Biochemist: The target is a MSMEG_0570 family nitrogen starvation response protein from Gammaproteobacteria, and the sequence may be one domain of it. The binder is a 65-residue minibinder.
Target sequence: MPALNFKVRWPDGSIDVCYSPSTVLHEYLKETQCYSVSEFLTRARSALNEASARVERKYGYQCSSAMDQLGRINMKAAKFNQDDDGRVEIISITP
Starting binder sequence: SFENMSRADQISYLRELIEEADHFIRRDREASRGSPMYEQYQMDIRAFRRAKRRLERLLRRVENQ

Folding the sequences together gives this model.
């Protein structure tokens, strides 16, 4: 159950490399897929919350890295209109 | 369940968990540098270290069966 990085391109063209401590990310985001900012947020929140839950079940402690990543995503997304104006592209998902 | 695995599979599984815990410790150490979440990361690191020690003890017992 290896950790993953997911590289995303935001509507302004900027690129972030994001972290997930669980492969469960694949159940929520697809490589090469584009999402509205709001849909990306919904999927990323679900994926990182589930990733944290899986780490907690195995080791007994909530995963701060997942929550830190979600916070960073929320802060970045707040810079964009969350209706349908912009797209977030999932460039790659790698171990 | 773990008790139903072969001895070889038990050893392999425990080694995977120990390696994963080491990964999380290393990553959390790096991520904590200069972070406002430093204390949260340190709590995680301590928890992973405790889990790793427990797993290492179990691995030694299984290896010595």
Where on the target does the binder sit?

Structural biologist: On a patch built from three kinds of structure. Helices supply Val55, Lys58, Tyr59, Ser64, Ser65 and Asp68, a strand supplies Tyr19, and loops supply Met1, Pro2, Ala3, Pro21, Tyr61 and Cys63. So there are tyrosines and greasy residues to cover, serines to hydrogen bond, and one positive and one negative charge. All structures and binding outcomes discussed here come from a structure prediction model, not from experiments.

Biochemist: And how does the starting binder meet that patch?

Structural biologist: With two helices and the loop between them. On helix 1, Glu20 pairs with the target's Lys58, His23 hydrogen bonds to Tyr19, and Phe24 covers Pro21, Val55 and Tyr59. On helix 2, Tyr41 and Asp44 hydrogen bond to Asp68 and Ser64, while Phe48 sits against Val55 and Tyr59.

Biochemist: Take a design with Leu17 to Lys on helix 1, and Phe48 to Trp and Leu55 to Phe on helix 2. What happens?

Structural biologist: The modelled interaction gets much weaker, so the starting design remains the running best. Leu17 had given a backbone hydrogen bond to the target's Tyr59, Phe48 had covered Val55 and Tyr59, and Leu55 had only grazed Tyr59. The model finds no reliable placement for the variant, so its contacts can't be compared. Trp is larger than Phe and may not fit that spot, but the three mutations aren't separated.

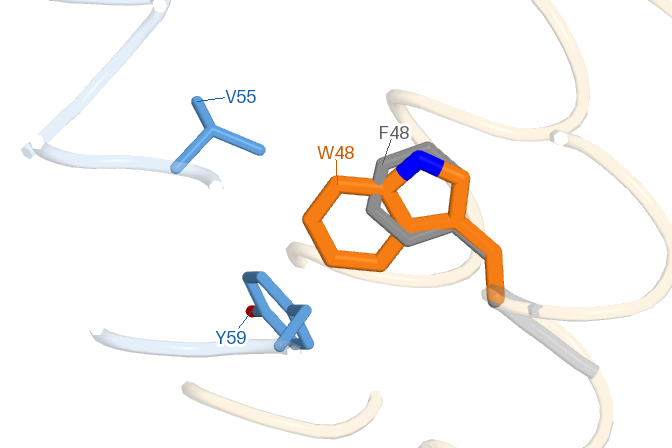
Phe48 to Trp, laid onto the earlier pose near the target's Val55 and Tyr59, with the old side chain gray, the new one orange and the target's residues blue. Throughout, dashed lines are the polar contacts of just the one model drawn; the text follows the consensus of the predictions, so the two can differ.

Biochemist: What about Glu20 to Asp and Phe24 to Met on helix 1, with Met43 to Leu on helix 2?

Structural biologist: This design is predicted to diminish binding, and it is not carried forward. Asp20 loses the salt bridge to the target's Lys58 and only grazes Met1 and Tyr59. Met24 touches Pro2, Ala3 and Pro21 but gives up Val55 and Tyr59, and Leu43 trades Tyr61 for Ser64. His23 also loses its hydrogen bond to Tyr19. Replacing an aromatic ring with flexible Met at position 24 may be part of the cost.

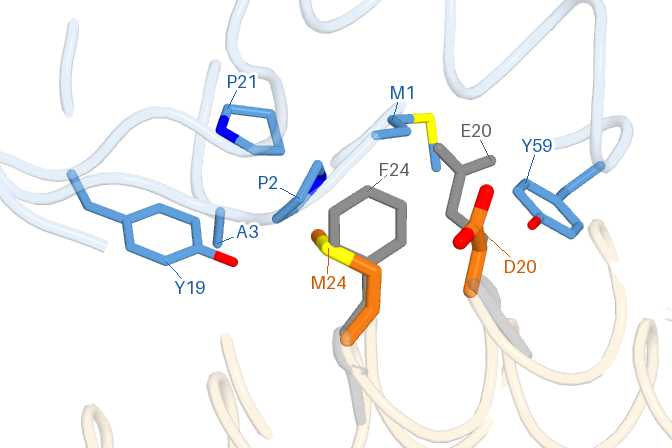
Glu20 to Asp and Phe24 to Met near the target's Pro2, Pro21 and Tyr59, with the old binder laid onto the new pose.

Biochemist: Now His23 to Asp on helix 1, with Arg33 to Glu and Met37 to Leu in the loop.

Structural biologist: Strongly deleterious, according to the prediction, and the running best is unchanged. His23 had touched the target's Ala3 and hydrogen bonded to Tyr19, and Met37 had rested against Asp68; Arg33 had no lasting contact. In the variant, none of this can be placed with any certainty. Asp brings a negative charge to a spot where His worked, which is a possible reason.

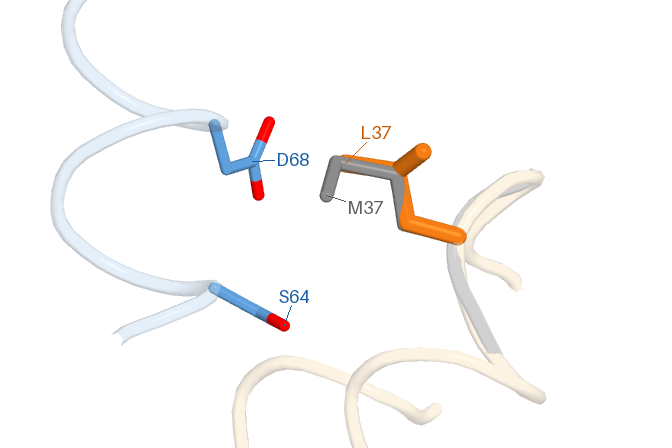
Met37 to Leu, laid onto the earlier pose near the target's Ser64 and Asp68.

Biochemist: Suppose Arg27 becomes Ser on helix 1, while Gln40 becomes Glu and Asp44 becomes Asn on helix 2.

Structural biologist: A large predicted loss, and the design is dropped. Arg27 had lain against the target's Tyr19. Gln40 had made a backbone hydrogen bond to Ser64, and the side chain of Asp44 had hydrogen bonded to Ser64 while also touching Tyr61. The model can't settle where the variant sits. Asn is close to Asp in size but uncharged, so the lost charge may matter here.

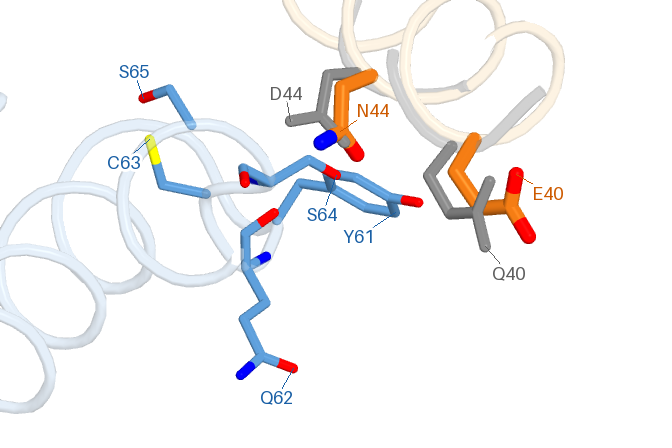
Gln40 to Glu and Asp44 to Asn, laid onto the earlier pose near the target's Tyr61, Ser64 and Ser65.

Biochemist: Then Glu20 to Phe and Arg27 to Ala on helix 1, plus Ala47 to Asn on helix 2?

Structural biologist: Binding is predicted to fall sharply, and the running best stands. Before the change, Glu20 paired with the target's Lys58 and hydrogen bonded to Tyr59, Arg27 reached Tyr19, and Ala47 sat against Tyr61. Afterward, the predicted placement is too uncertain to read. Ala is far smaller than Arg and may simply fall short of Tyr19, though any of the three could be at fault.

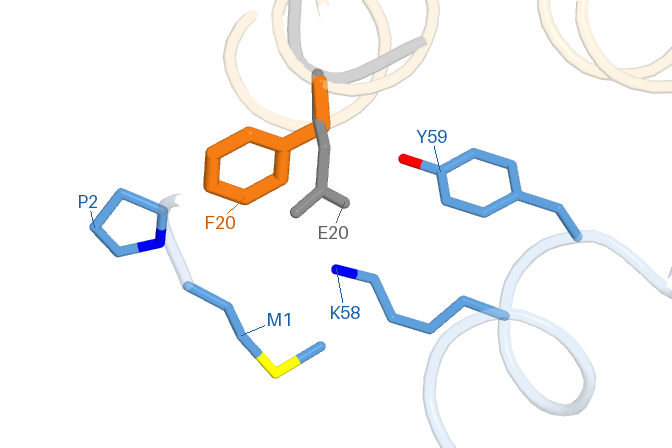
Glu20 to Phe, laid onto the earlier pose near the target's Met1, Pro2, Lys58 and Tyr59.

Biochemist: How does Ala21 to Ile on helix 1 fare, alongside Ser32 to Ala in the loop and Met43 to Gln on helix 2?

Structural biologist: The modelled interaction gets weaker, so these mutations are set aside. Ile21 does gain contact with the target's Tyr59, which Ala21 had only grazed. Yet Gln43 loses Tyr61, Leu17 loses its backbone hydrogen bond to Tyr59, and His23 loses both Ala3 and Tyr19. Ser32 touches nothing before or after. The bulk of Ile may disturb its neighbors on helix 1.

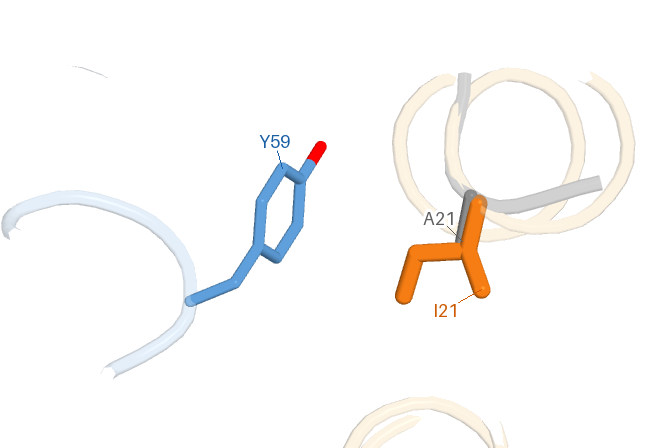
Ala21 to Ile near the target's Tyr59.

Biochemist: And a design with Ala21 to Val and Arg26 to Ser on helix 1, again with Met43 to Gln on helix 2?

Structural biologist: It is predicted to be deleterious too, and the running best holds. Val21 leans on the target's Tyr59, but Gln43 again loses Tyr61 and Leu17 again loses its backbone hydrogen bond to Tyr59. Position 26 faces no target residue in either version. Polar Gln may be a poorer partner for Tyr61 than Met, but the bulkier residue at 21 is an equally open suspect.

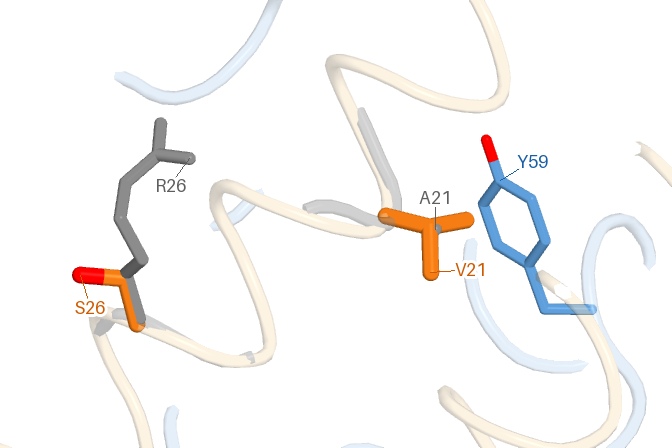
Ala21 to Val and Arg26 to Ser, with the target's Tyr59.

Biochemist: Next, Glu16 to Asp and Arg27 to His on helix 1, with Glu39 to Ala on helix 2.

Structural biologist: This design is predicted to boost binding by a wide margin, and it becomes the running best. His27 still rests against the target's Tyr19, as Arg27 did, while positions 16 and 39 have no steady contact either way. His is smaller than Arg and aromatic, which may suit Tyr19. Still, the contacts hardly change, so they don't explain so large a gain.

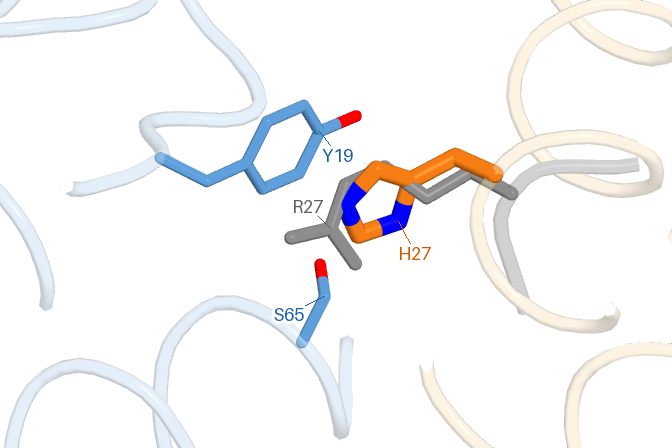
Arg27 to His near the target's Tyr19 and Ser65.

Biochemist: On that new background, try Met37 to Phe in the loop, with Phe48 to Gln and Arg54 to His on helix 2.

Structural biologist: A predicted loss, and the mutations are not kept. Phe37 touches the target's Met67 as well as Asp68, and Ser35 gains a hydrogen bond to Asp68. Against that, Gln48 swaps Val55 and Tyr59 for Tyr61, His54 loses a slight touch on Tyr59, Leu17 loses its backbone hydrogen bond to Tyr59, and Phe24 leaves Val55. Polar Gln is probably a poor stand-in for Phe beside those two residues.

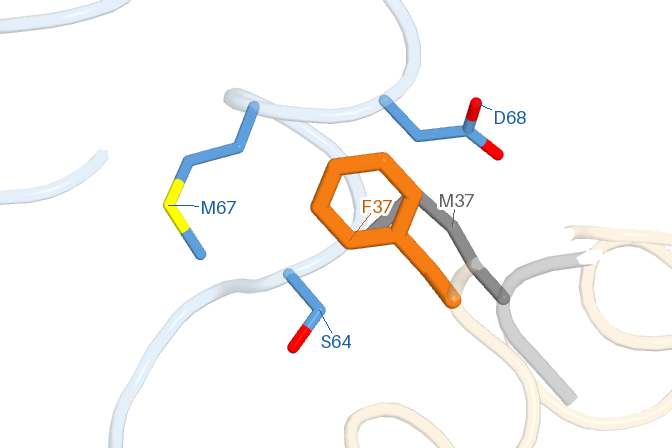
Met37 to Phe near the target's Ser64, Met67 and Asp68.

Biochemist: What if Ala21 becomes Ser on helix 1, and Gln40 becomes Tyr and Asp44 becomes Gln on helix 2?

Structural biologist: The modelled interaction gets much weaker, leaving the running best in place. Ala21 had sat against the target's Tyr59, Gln40 had lightly touched Ser64, and Asp44 had hydrogen bonded to both the side chain and the backbone of Ser64. No dependable placement emerges for the variant. Gln is longer than Asp and carries no charge, so it may not replace those bonds.

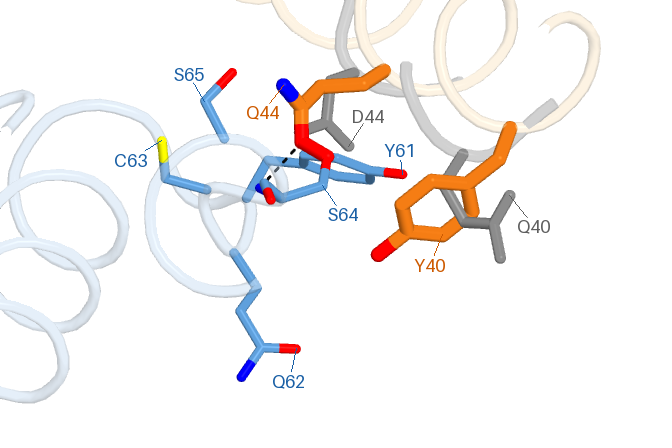
Gln40 to Tyr and Asp44 to Gln near the target's Tyr61, Cys63, Ser64 and Ser65.

Biochemist: Consider Asp28 to Tyr on helix 1, with Tyr41 to Ile and Phe48 to Lys on helix 2.

Structural biologist: Predicted to be severely deleterious, so nothing is carried forward. Asp28 had merely brushed the target's Ser65. Tyr41 had covered Ser64, Ser65 and Asp68 and hydrogen bonded to Asp68, and Phe48 had covered Val55 and Tyr59. The variant's position is unresolved. The side chain of Ile can't hydrogen bond to Asp68, which is one likely cost among three untested separately.

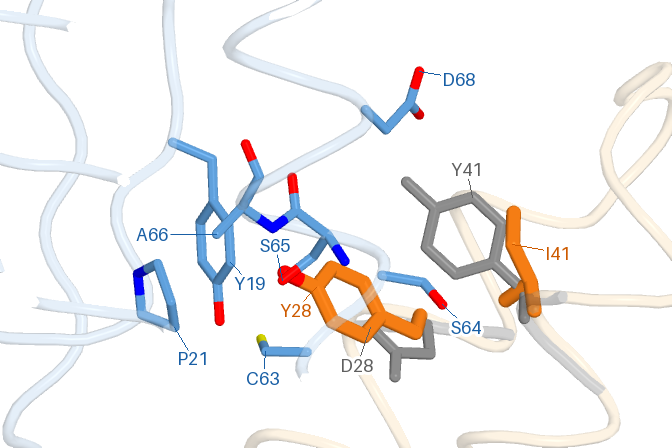
Asp28 to Tyr and Tyr41 to Ile, laid onto the earlier pose near the target's Ser64, Ser65 and Asp68.

Biochemist: And His23 to Val and His27 to Ile on helix 1, together with Met37 to Thr in the loop?

Structural biologist: Another large predicted loss; the running best survives. The binder shifts on the target. Val23 and Ile27 end up without steady contacts, where the two His residues had met Ala3 and Tyr19. Thr37 moves to Asn5, Val17, Cys18 and Tyr19, and Phe24 loses Pro21 and Val55. Val can't replace the hydrogen bond from His23 to Tyr19, which may help explain the shift.

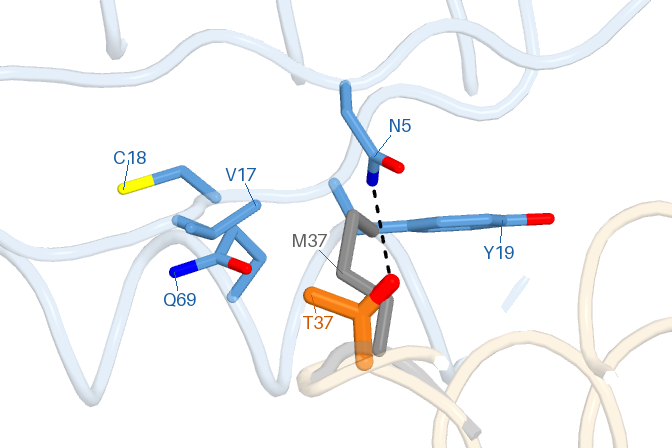
Met37 to Thr near the target's Asn5, Val17, Cys18 and Tyr19, with the old binder laid onto the new pose.

Biochemist: Now Glu19 to Ala on helix 1, Ser32 to Pro in the loop and Leu55 to Phe on helix 2.

Structural biologist: The modelled interaction gets stronger, and this design is the new running best. Phe55 settles against the target's Tyr59, which Leu55 had only grazed. Leu17 gains Lys58, and Asp44 gains a hydrogen bond to Tyr61 and contact with Cys63, though His23 loses its hydrogen bond to Tyr19. Positions 19 and 32 touch nothing. An aromatic ring against Tyr59 is a sensible reason, but the same Phe55 appeared in the much weaker first design, so its company matters.

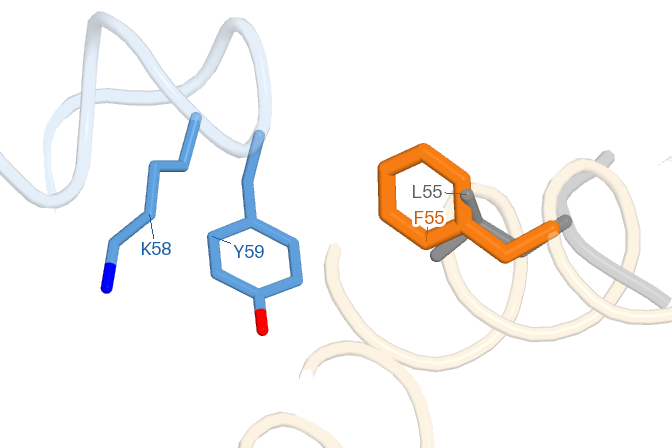
Leu55 to Phe near the target's Lys58 and Tyr59.

Biochemist: Building on that, make Asp9 to Gly, Glu20 to Asp and Asp28 to Ala, all on helix 1.

Structural biologist: It's a predicted gain, and all three mutations join the running best. Asp20 keeps the target's Pro2 but gives up Tyr59 and the salt bridge to Lys58. Meanwhile His23 gains Pro2 and regains its hydrogen bond to Tyr19, and Phe24 adds Pro2. Asp9 had no contact, and Asp28 had only a faint one with Ser65. The shorter Asp20 may give its neighbors room. Since Glu20 to Asp also appeared in a weaker design, it can't be called helpful by itself.

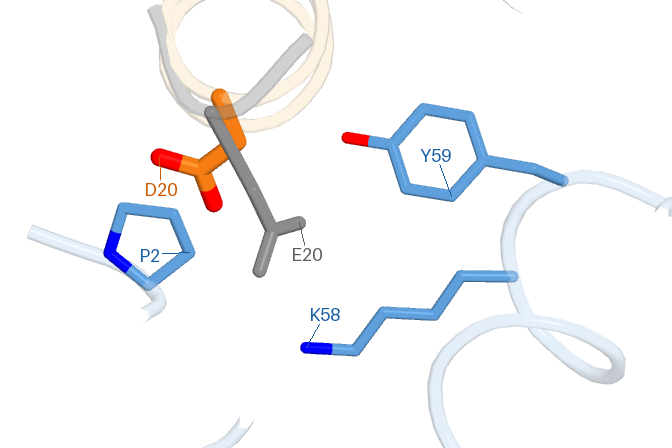
Glu20 to Asp near the target's Pro2, Lys58 and Tyr59.

Biochemist: How about Phe24 to Met on helix 1, with Asp44 to Gly and Phe48 to Ser on helix 2?

Structural biologist: Binding is predicted to drop heavily, and the mutations are rejected. Phe24 had covered the target's Pro2, Pro21, Val55 and Tyr59, and Phe48 had covered Val55, Tyr59, Tyr61 and Cys63. Asp44 had hydrogen bonded to Tyr61 and Ser64. The variant has no trustworthy placement. Gly has no side chain to make Asp44's bonds, and two aromatic rings go at the same time.

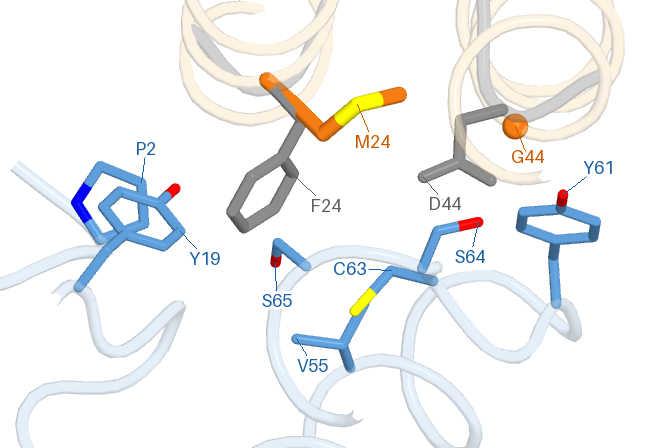
Phe24 to Met and Asp44 to Gly, laid onto the earlier pose near the target's Pro2, Val55, Tyr61 and Ser64.

Biochemist: Ala21 to Val on helix 1, then, with Met43 to Gln and Phe55 back to Leu on helix 2?

Structural biologist: The model expects weaker binding, and the running best stays put. Val21 gains contact with the target's Tyr59, Leu55 still reaches Tyr59, and Gln43 grazes Tyr61 just as Met43 did. The visible loss is the backbone hydrogen bond from Gln40 to Ser64. Leu lacks the aromatic ring of Phe, a possible factor, but the contacts don't single out a cause.

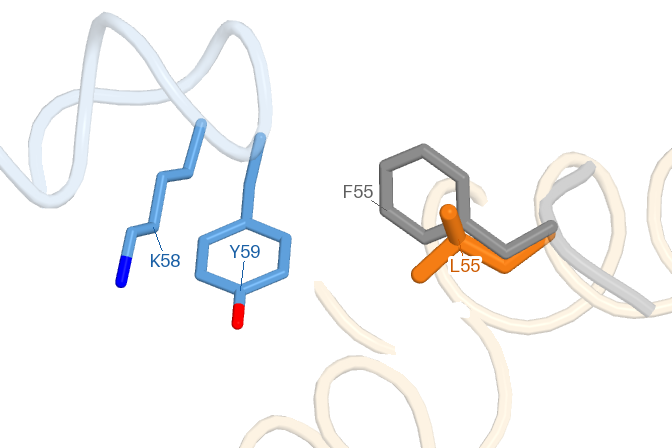
Phe55 to Leu near the target's Lys58 and Tyr59.

Biochemist: Would Leu17 to Tyr on helix 1, with Met43 to Gln and Phe55 to Trp on helix 2, do any better?

Structural biologist: No, this one is also predicted to be deleterious, and the running best is kept. Tyr17 keeps the target's Lys58 and the backbone hydrogen bond to Tyr59 but no longer rests on Tyr59. Trp55 stays against Tyr59, and Gln43 still grazes Tyr61. With so little changed, the contacts explain the loss poorly; the extra bulk at 17 and 55 may fit less well.

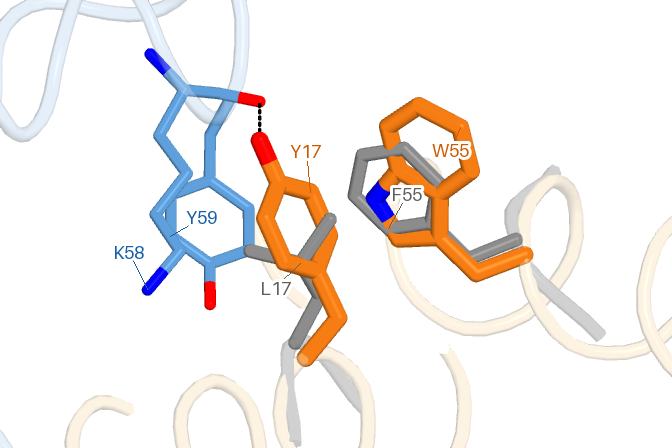
Leu17 to Tyr and Phe55 to Trp near the target's Lys58 and Tyr59.

Biochemist: And Ala21 to Ile, His23 to Leu and His27 to Tyr, all on helix 1?

Structural biologist: The modelled interaction gets far weaker, and the design is discarded. The binder adopts a different position altogether. Ile21 now meets the target's Asn74, while Leu23 and Tyr27 meet Met67. Gone are His23's contacts with Met1, Pro2 and Ala3, its hydrogen bond to Tyr19, and His27's contact with Tyr19. Leu can't make that hydrogen bond, a plausible part of the failure.

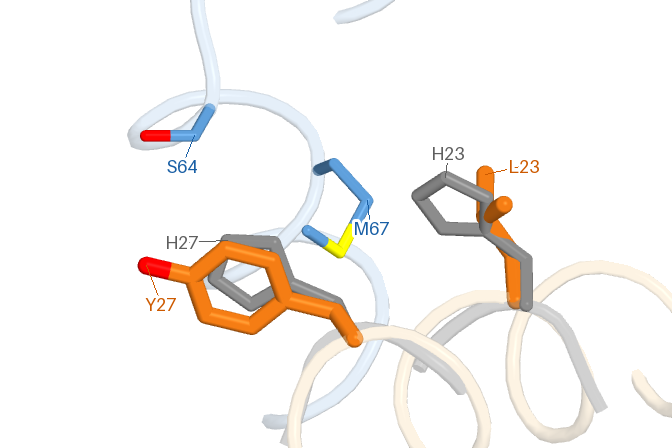
His23 to Leu and His27 to Tyr near the target's Ser64 and Met67, with the old binder laid onto the new pose.

Biochemist: So which design comes out on top?

Structural biologist: The one that added Asp9 to Gly, Glu20 to Asp and Asp28 to Ala to the two earlier gains. It is predicted to bind far better than the starting design, and its modelled interface is confident. Whether it binds in reality is unknown.
Best binder sequence: SFENMSRAGQISYLRDLIADADHFIRHAREAPRGSPMYAQYQMDIRAFRRAKRRFERLLRRVENQ

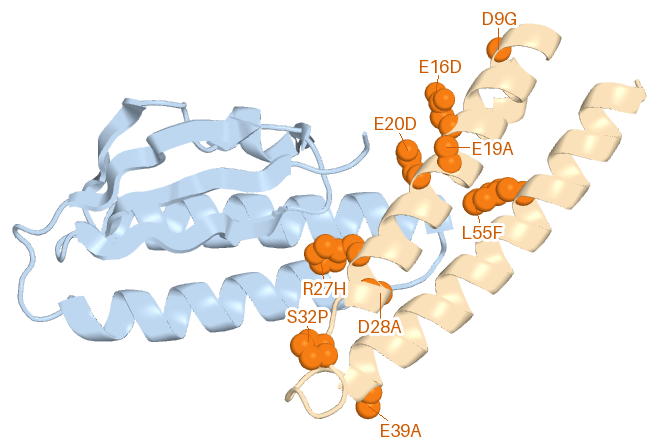
The whole final complex, with the target pale blue, the binder pale orange, and the side chains that differ from the start shown as orange spheres.

Biochemist: What does this target want from a binder, then?

Structural biologist: The predictions favor aromatic rings at 24 and 48, over the target's Pro21, Val55 and Tyr59. Met at 24, and Trp, Gln, Lys or Ser at 48, all appear only in weaker designs. Phe at 55 looks useful against Tyr59 on the right background, with Leu and Trp both in weaker company.

Biochemist: And the polar positions?

Structural biologist: Keep His at 23, which hydrogen bonds to the target's Tyr19; Asp, Val and Leu all coincide with large losses. His at 27 is favored beside the same Tyr19, over Arg, Ser, Ala, Ile and Tyr. Asp at 44 serves Tyr61 and Ser64, and Asn, Gln and Gly all accompany large losses. Tyr at 41 covers the serines and hydrogen bonds to Asp68. At 20, an acid is present in every improved design, but the salt bridge to Lys58 seems dispensable.

Biochemist: What is best avoided?

Structural biologist: Bulk at 21, where Val and Ile gain contact with Tyr59 yet never come with a gain, and changes to Met37 or Met43, which never accompany one either. Small Ala at 47 is also best left alone beside Tyr61. These remain leanings, because every design changed three residues at once and no mutation was tested by itself.